A methionine on one of the target's helices lay at the centre of the site, surrounded by aromatic and aliphatic side chains of the binder. The target was an Actinomycetes PIN domain nuclease, a component of a toxin-antitoxin system, and the binder was a nanobody of 121 residues. All structures and effects on binding described here were predicted rather than measured, and may be in error.

Target sequence: MPVLDASALLALTYREDGHDHVAAQLGDDAVVSAVNWSEMLQKISAHGGDADRIGDMLRAMGLRIEPLDAEDARRAARLYPHTREAVLSLGDRACLALAARLGRVAITADRAWKNVDGLALDDDVVRIDLIRG

Starting nanobody: QVQLQESGGGLVQPGGSLRLSCAASGFSISTGASYWVRQAPEKGLEWVSVINGKDGNTYYADSVKGRFTVSRDNAKNTLYLQMNSLKPEDAAQYYCAKLIYDDENIMQFVRGQGTQVTVSS

Folding the sequences together gives this model.
Amino acid sequence: MPVLDASALLALTYREDGHDHVAAQLGDDAVVSAVNWSEMLQKISAHGGDADRIGDMLRAMGLRIEPLDAEDARRAARLYPHTREAVLSLGDRACLALAARLGRVAITADRAWKNVDGLALDDDVVRIDLIRG
Amino acid sequence: QVQLQESGGGLVQPGGSLRLSCAASGFSISTGASYWVRQAPEKGLEWVSVINGKDGNTYYADSVKGRFTVSRDNAKNTLYLQMNSLKPEDAAQYYCAKLIYDDENIMQFVRGQGTQVTVSS
Repeated sequence: MPVLDASALLALTYREDGHDHVAAQLGDDAVVSAVNWSEMLQKISAHGGDADRIGDMLRAMGLRIEPLDAEDARRAARLYPHTREAVLSLGDRACLALAARLGRVAITADRAWKNVDGLALDDDVVRIDLIRG
Repeated sequence: QVQLQESGGGLVQPGGSLRLSCAASGFSISTGASYWVRQAPEKGLEWVSVINGKDGNTYYADSVKGRFTVSRDNAKNTLYLQMNSLKPEDAAQYYCAKLIYDDENIMQFVRGQGTQVTVSS
């Protein structure tokens, strides 16, 4: 039931440290925000990769893409004061807002996210799972 | 040469059972995750199940939970899908698939030619 960010999906795509942790999670109703999906595809293309083919493979492995709706966008905005020192982007906060709403862990390669582990967001709690380190 | 070959499909009545096999060559089925996916004529490719290589944990799509069981036999290098209580909605071409990495360390999703499952009264 995890929510994955772009860094976790890129680690899987390019066999970075933690890739097997990400692979183990994909079959358990894994979800990605459309914002992080867009970021991942952009970075694959920038590396000269075939973003559409990689995206098709991830979806065939069970990954679902969730849109950023207005409610989650509001939650992402409310995260900004708590994530500013960690330099978390809008995409990072969209992932966290989605994970918090679903009651699921956010999975990332970015150690800076540990700074917000346990943060309350409305009636929900942000939880972080680092794929390495 | 990494290859996967599915077998065991056929015609079955609703409520029936089938066991699909996936023979692997060129790599060990015990490493990494192994997948079953399916494709019906008017639908895209649908994830069915996965068995993880290291811990052996299994996961299933909601549409098949409680009816399908994925397993493997490492000595025979073979993946299995036991399908019970089959429904017309399960009719599809079934593929086993494997995530591998190429020489550039880029993810590839390898599958066989598939085996047809037909469910009709």

With residues numbered sequentially along each chain, not by an antibody scheme, that methionine was Met61. The binder met it with Tyr35 of CDR1, Trp47 of the framework, and Leu99, Met107 and Phe109 of CDR3. Around this nonpolar patch lay the target's Arg15, His19, Asp28 and Arg53. Each variant was made from the best design so far, called the parent.

In the Y101D variant, the predicted interaction with the target was greatly weakened. Tyr101 of CDR3 had rested against the target's Arg15 and His19, forming hydrogen bonds to His19 and the backbone of Leu12. The variant could not be placed reliably on the target, but aspartate was probably too short to span these partners and had no ring to lay against them.

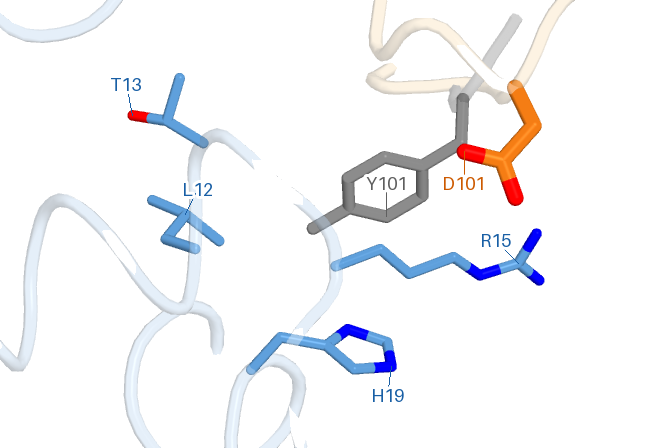
Y101D laid onto the parent's pose near target Leu12, Arg15 and His19, with the old side chain gray, the new one orange and target residues blue. Here and below, any dashes link polar atoms that lie close in one sampled model; the text goes by what most predictions agree on, which may be fewer bonds.

After I106T, M107L and Q108N in CDR3, the binder showed about the same computed affinity as the parent, which was retained. Leu107 kept the methionine's main-chain hydrogen bond with target Thr13 and its packing on Leu12, Thr13 and Met57, but did not reach Ile54, Leu58 or Met61. Thr106 only grazed the target's Tyr14, and Asn108 lacked the glutamine's hydrogen bond to target Arg53. The contacts did not explain why this sparser interface fared as well.

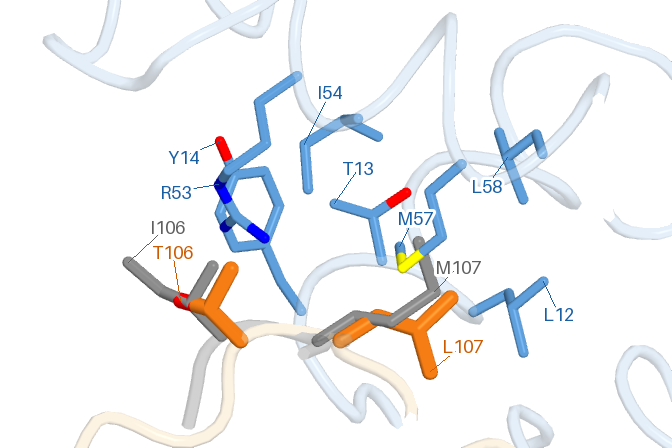
M107L and I106T among target Leu12, Thr13, Tyr14 and Met57.

Binding was examined for the variant combining Y101N, I106L and F109W, and the prediction was a large loss relative to the parent. No dependable binding geometry emerged. Asparagine may have failed to replace the tyrosine at target His19, and tryptophan may have crowded the target's Met57, Ala60 and Met61, where Phe109 had lain. Neither effect could be separated from that of the leucine.

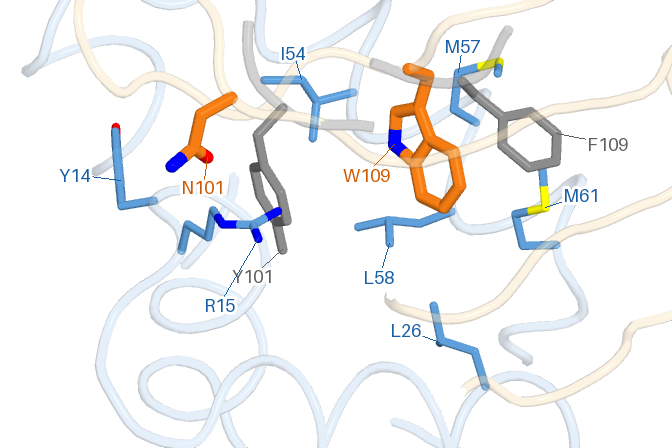
F109W and Y101N with target Tyr14, Arg15, Met57 and Met61.

When S28T, K54D and I100W were evaluated, the resulting nanobody was predicted to bind about as tightly as the parent. None of the original residues, one in each CDR, had touched the target consistently. Thr28 and Trp100 did not either, while Asp54 came near the like charge of target Asp20. The binder's Tyr35 and Trp47 gained hydrogen bonds to the target backbone, but Trp47 left target Met61 and Gly62. These changes may have cancelled out, and the mutations were not kept.

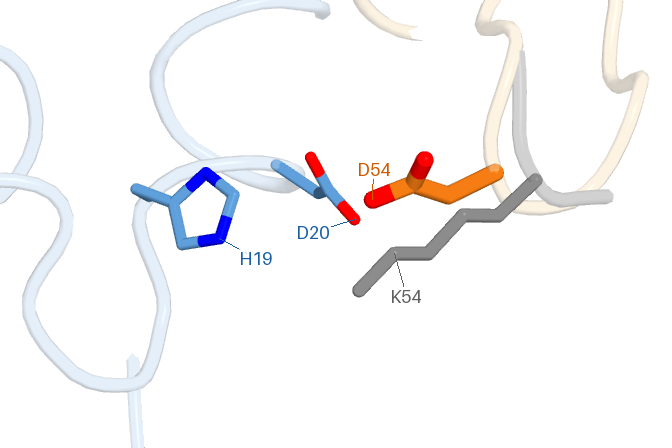
K54D near target His19 and Asp20, with the parent laid onto the variant's pose.

Introduced into the parent, N52L, M107Y and Q108W produced a large loss in modelled binding. The position of the bound variant was uncertain. Asn52 of CDR2 had only brushed target Ala24, whereas Met107 had nestled among the target's Leu12, Ile54, Met57, Leu58 and Met61. A rigid ring plausibly fitted that hollow poorly, although the tryptophan also removed the amide that had bonded to target Arg53.

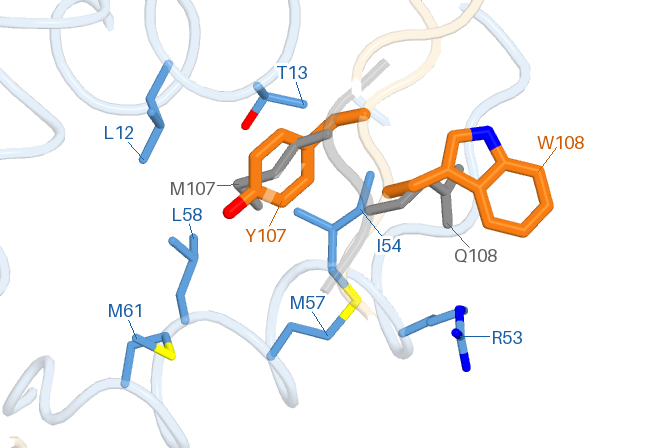
M107Y and Q108W with target Leu12, Arg53, Met57 and Leu58.

In the Y35F variant, the computed interaction with the target was essentially preserved. Phenylalanine lay against target Met61 as tyrosine had, suggesting that this CDR1 contact did not need the hydroxyl. With no advantage from the change, Tyr35 stayed.

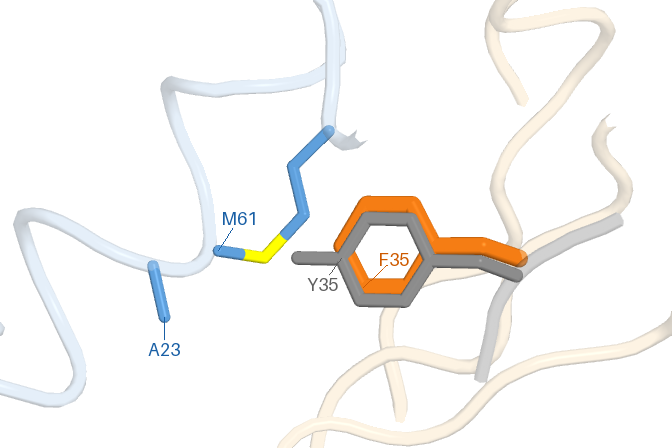
Y35F beside target Ala23 and Met61.

After N52M, Y101H and I106V, the binder showed a loss in predicted affinity relative to the parent. Met52 packed against target Ala24, and Val106 maintained the contact with target Tyr14. His101 kept the tyrosine's packing and its bond to the backbone of target Leu12, but lost the hydrogen bond to His19. The binder's Asn105 also lost its bond to target Arg15, and Phe109 drew away from target Ala60. The thinner polar network was a likely cause, though no mutation was isolated.

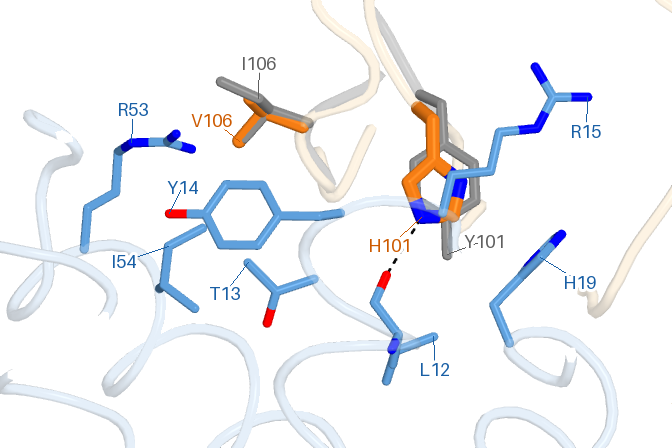
Y101H and I106V with target Leu12, Tyr14, Arg15 and His19.

Binding was examined for the I106T, Q108N and F109L variant, and the computed result was a gain over the parent. Thr106 still rested on target Tyr14, and Asn108 held target Arg53 with a shorter amide side chain. Leu109 retained the target's Met57 and Met61 while giving up Ala60. Since the first two mutations had brought no gain alongside M107L, a better fit of leucine against the methionines was a reasonable but unproven explanation. This variant became the parent.

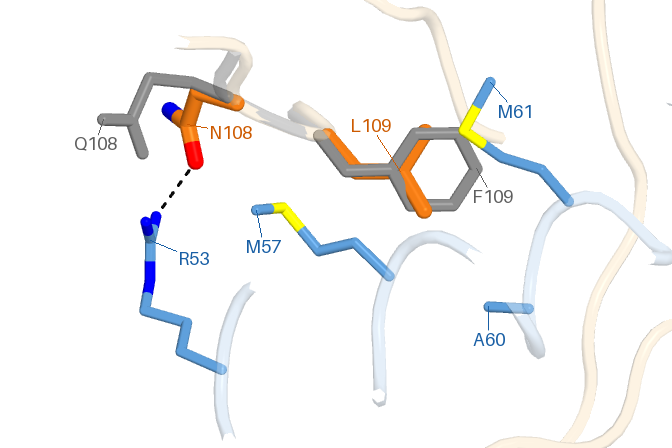
F109L and Q108N with target Arg53, Met57, Ala60 and Met61.

When N52L, D55S and M107L were evaluated, the nanobody was predicted to bind more loosely than its new parent. Leu52 made only glancing contact with target Asp20 and Ala24, and position 55 of CDR2 remained unengaged. Leu107 lost target Leu58 but added a backbone hydrogen bond to Arg53. Elsewhere, the binder's Val37 and Trp47 came off target Ala60, and Tyr59 off target Gly27. The loss could not be assigned to one mutation from this variant alone.

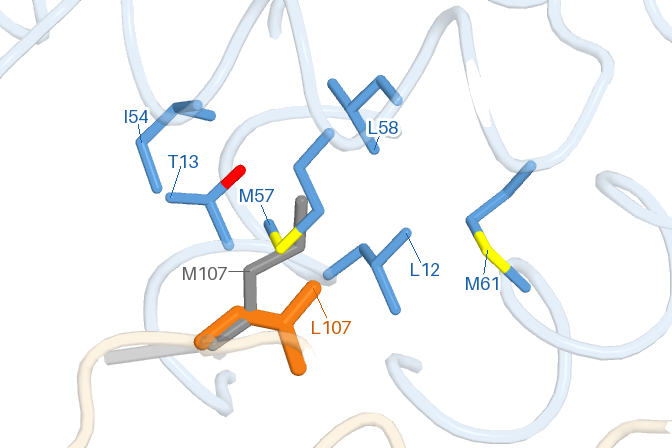
M107L among target Leu12, Thr13, Met57 and Leu58.

Introduced into the parent by itself, N52L produced a loss in predicted binding. Leucine, like asparagine, scarcely reached target Ala24, and it only skimmed Gly27, so the contacts offered little explanation. A small polar group may have been better suited to lie near the target's backbone. This mutation could thus have accounted for the preceding loss.

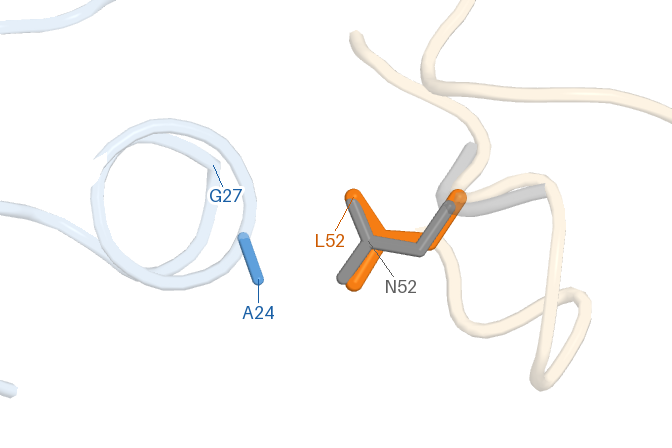
N52L near target Ala24 and Gly27.

In the T106I, N108L and L109F variant, the modelled interaction with the target was weakened. Positions 106 and 109 returned to their starting residues and contacts, including that of phenylalanine with target Ala60. Leu108, similar to asparagine in size but without a side-chain acceptor, lost the hydrogen bond to target Arg53. The reversions, the missing bond or both could have been responsible.

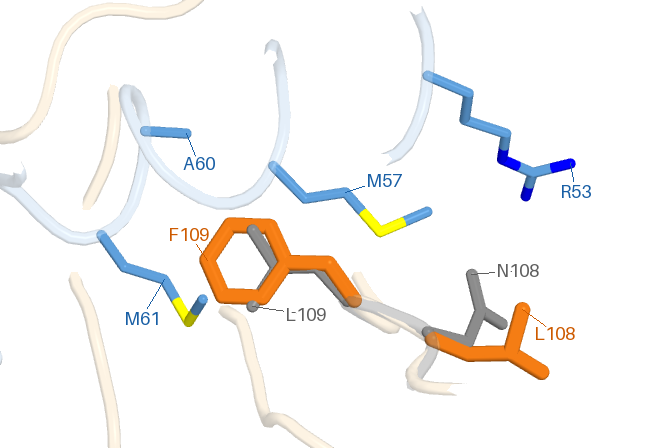
L109F and N108L with target Arg53, Met57, Ala60 and Met61.

After N108Y, the binder showed lower computed affinity than the parent. Tyrosine gave up the hydrogen bond to target Arg53 in return for marginal contact with Arg53 and Met57, and the binder's Val37 lost its packing on target Ala60. As a single mutation, this was more direct evidence that a compact amide suited the arginine better than a bulky ring did.

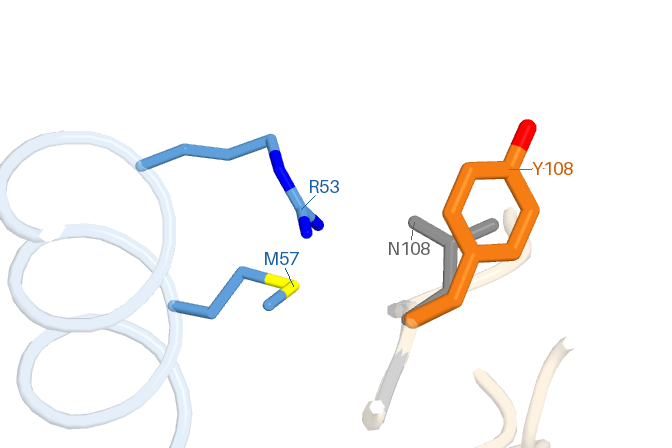
N108Y beside target Arg53 and Met57.

Binding was examined for the S28T variant, and the prediction was approximate parity with the parent. Neither serine nor threonine at this CDR1 position made a lasting contact, so the added methyl group presumably had nothing to act on. Ser28 was retained.

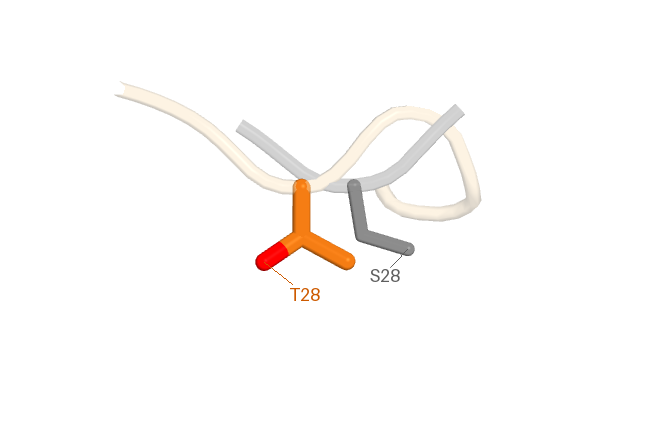
S28T, with no target residue close enough to be drawn.

When G32Y, N57R and M107L were evaluated, the resulting nanobody was predicted to bind more tightly than the parent. Asn57 of CDR2 had had no regular partner, whereas the longer, positively charged Arg57 formed a salt bridge with Asp28 in a target loop. Tyr32 of CDR1, like the glycine, made no persistent contact. Leu107 again exchanged packing on target Leu58 for a backbone bond to Arg53. The binder's Tyr59 and Leu99 gained contact with target Asp29 and Met57, respectively, while Val37 and Thr106 lost target Ala60 and Tyr14. The salt bridge was an attractive explanation but was not tested alone, and all three mutations were carried forward.

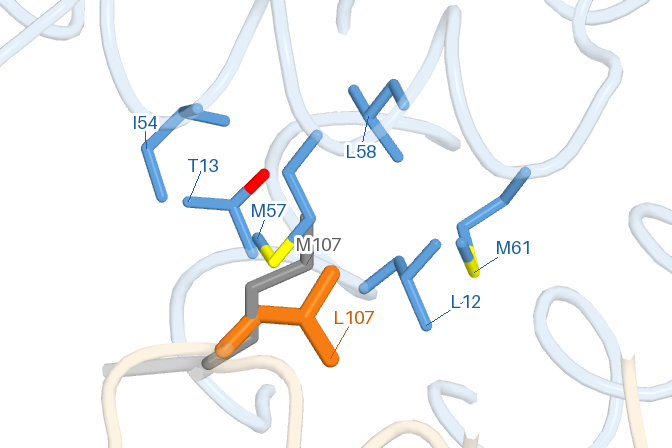
M107L with target Leu12, Thr13, Ile54, Met57, Leu58 and Met61.

Introduced into this parent, D55S produced a gain in computed binding. Neither residue engaged the target steadily, but the binder's nearby Asn52 now formed a hydrogen bond to the backbone of target Ala24. The effect therefore seemed indirect: serine may have let CDR2 settle closer, or removed a negative charge from a loop facing acidic target residues. The mutation was kept, and its earlier appearance with N52L suggested that one change could conceal the value of another.

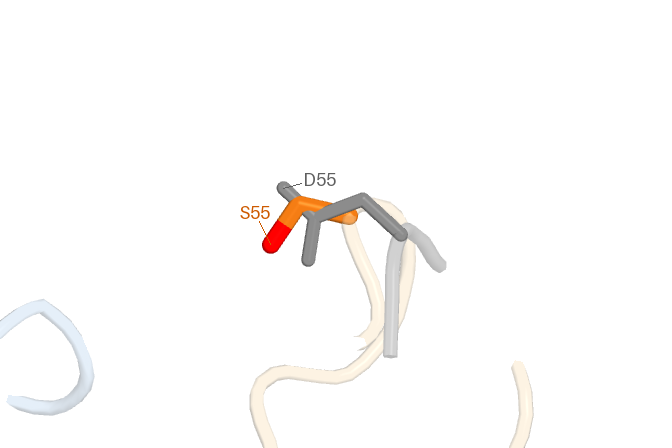
D55S, with no target residue near enough to be shown.

In the N52K, R57Y and Y101V variant, the predicted interaction with the target was severely weakened. No trustworthy arrangement of the complex was found. The mutations removed the side chains that had bonded to the target's Ala24, Asp28, Leu12 and His19, and any of these losses might have contributed. Valine in particular had neither the reach nor the hydroxyl of tyrosine.

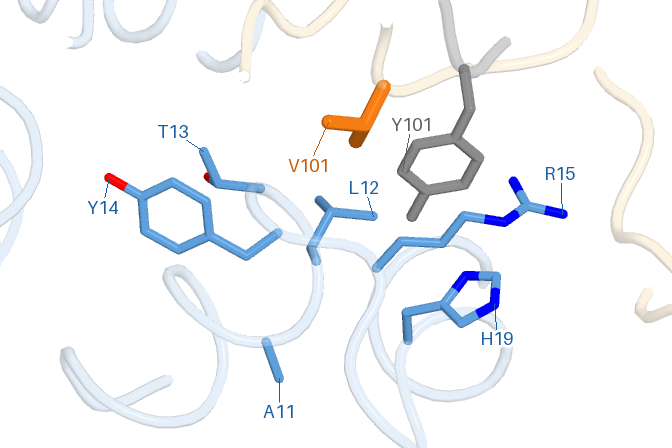
Y101V with target Leu12, Tyr14, Arg15 and His19.

After N52F, L99P and Y101R, the binder showed a large loss in expected affinity relative to the parent. Its placement was again too uncertain for new contacts to be read. Leu99 had packed against target Met57 and Met61, and proline probably gave up that packing while constraining the CDR3 backbone. Phenylalanine lacked the amide of Asn52, and Arg101 would have brought a positive charge near target Arg15. The share of each remained unknown.

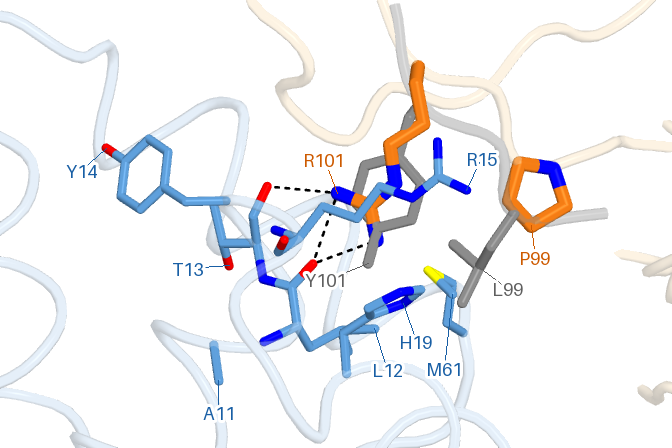
Y101R and L99P with target Leu12, Arg15, His19 and Met61.

The best design overall carried G32Y, D55S, N57R, I106T, M107L, Q108N and F109L. It was predicted to bind far better than the starting nanobody, and its interface was modelled with confidence.

Final nanobody: QVQLQESGGGLVQPGGSLRLSCAASGFSISTYASYWVRQAPEKGLEWVSVINGKSGRTYYADSVKGRFTVSRDNAKNTLYLQMNSLKPEDAAQYYCAKLIYDDENTLNLVRGQGTQVTVSS

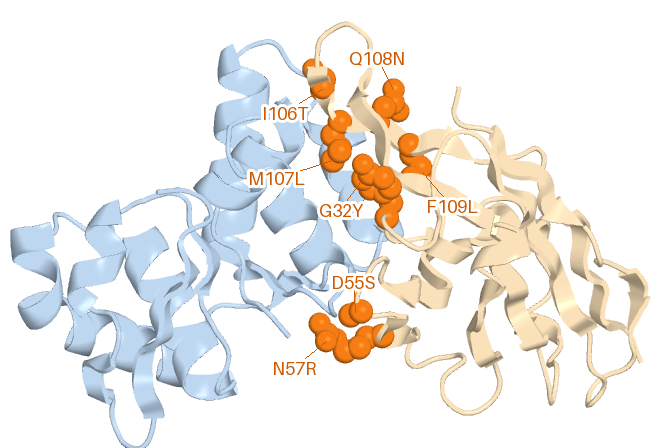
The whole final complex, with the target pale blue, the binder pale orange and the side chains that differ from the start as orange spheres.

The predictions favored a binder that covered the target's Leu12, Met57 and Met61 with nonpolar side chains of moderate size. Leucines at binder positions 99, 107 and 109 did this, supported by Trp47 and either tyrosine or phenylalanine at 35. Position 107 also accepted methionine, and both residues there paired their backbone with that of target Thr13.

Around this core, the predictions favored specific polar partners: Tyr101 for the target's Leu12 backbone and His19, Asn105 for its Arg15, and an amide at 108 for its Arg53. In CDR2 they favored Asn52 at the backbone of target Ala24, Arg57 and Tyr59 at target Asp28, and serine over aspartate at 55. The changes to avoid were leucine at 52, tyrosine at 108 and, on the evidence of combined mutations only, proline at 99, tyrosine at 107, tryptophan at 109 and replacement of Tyr101, every instance of which came with weaker predicted binding.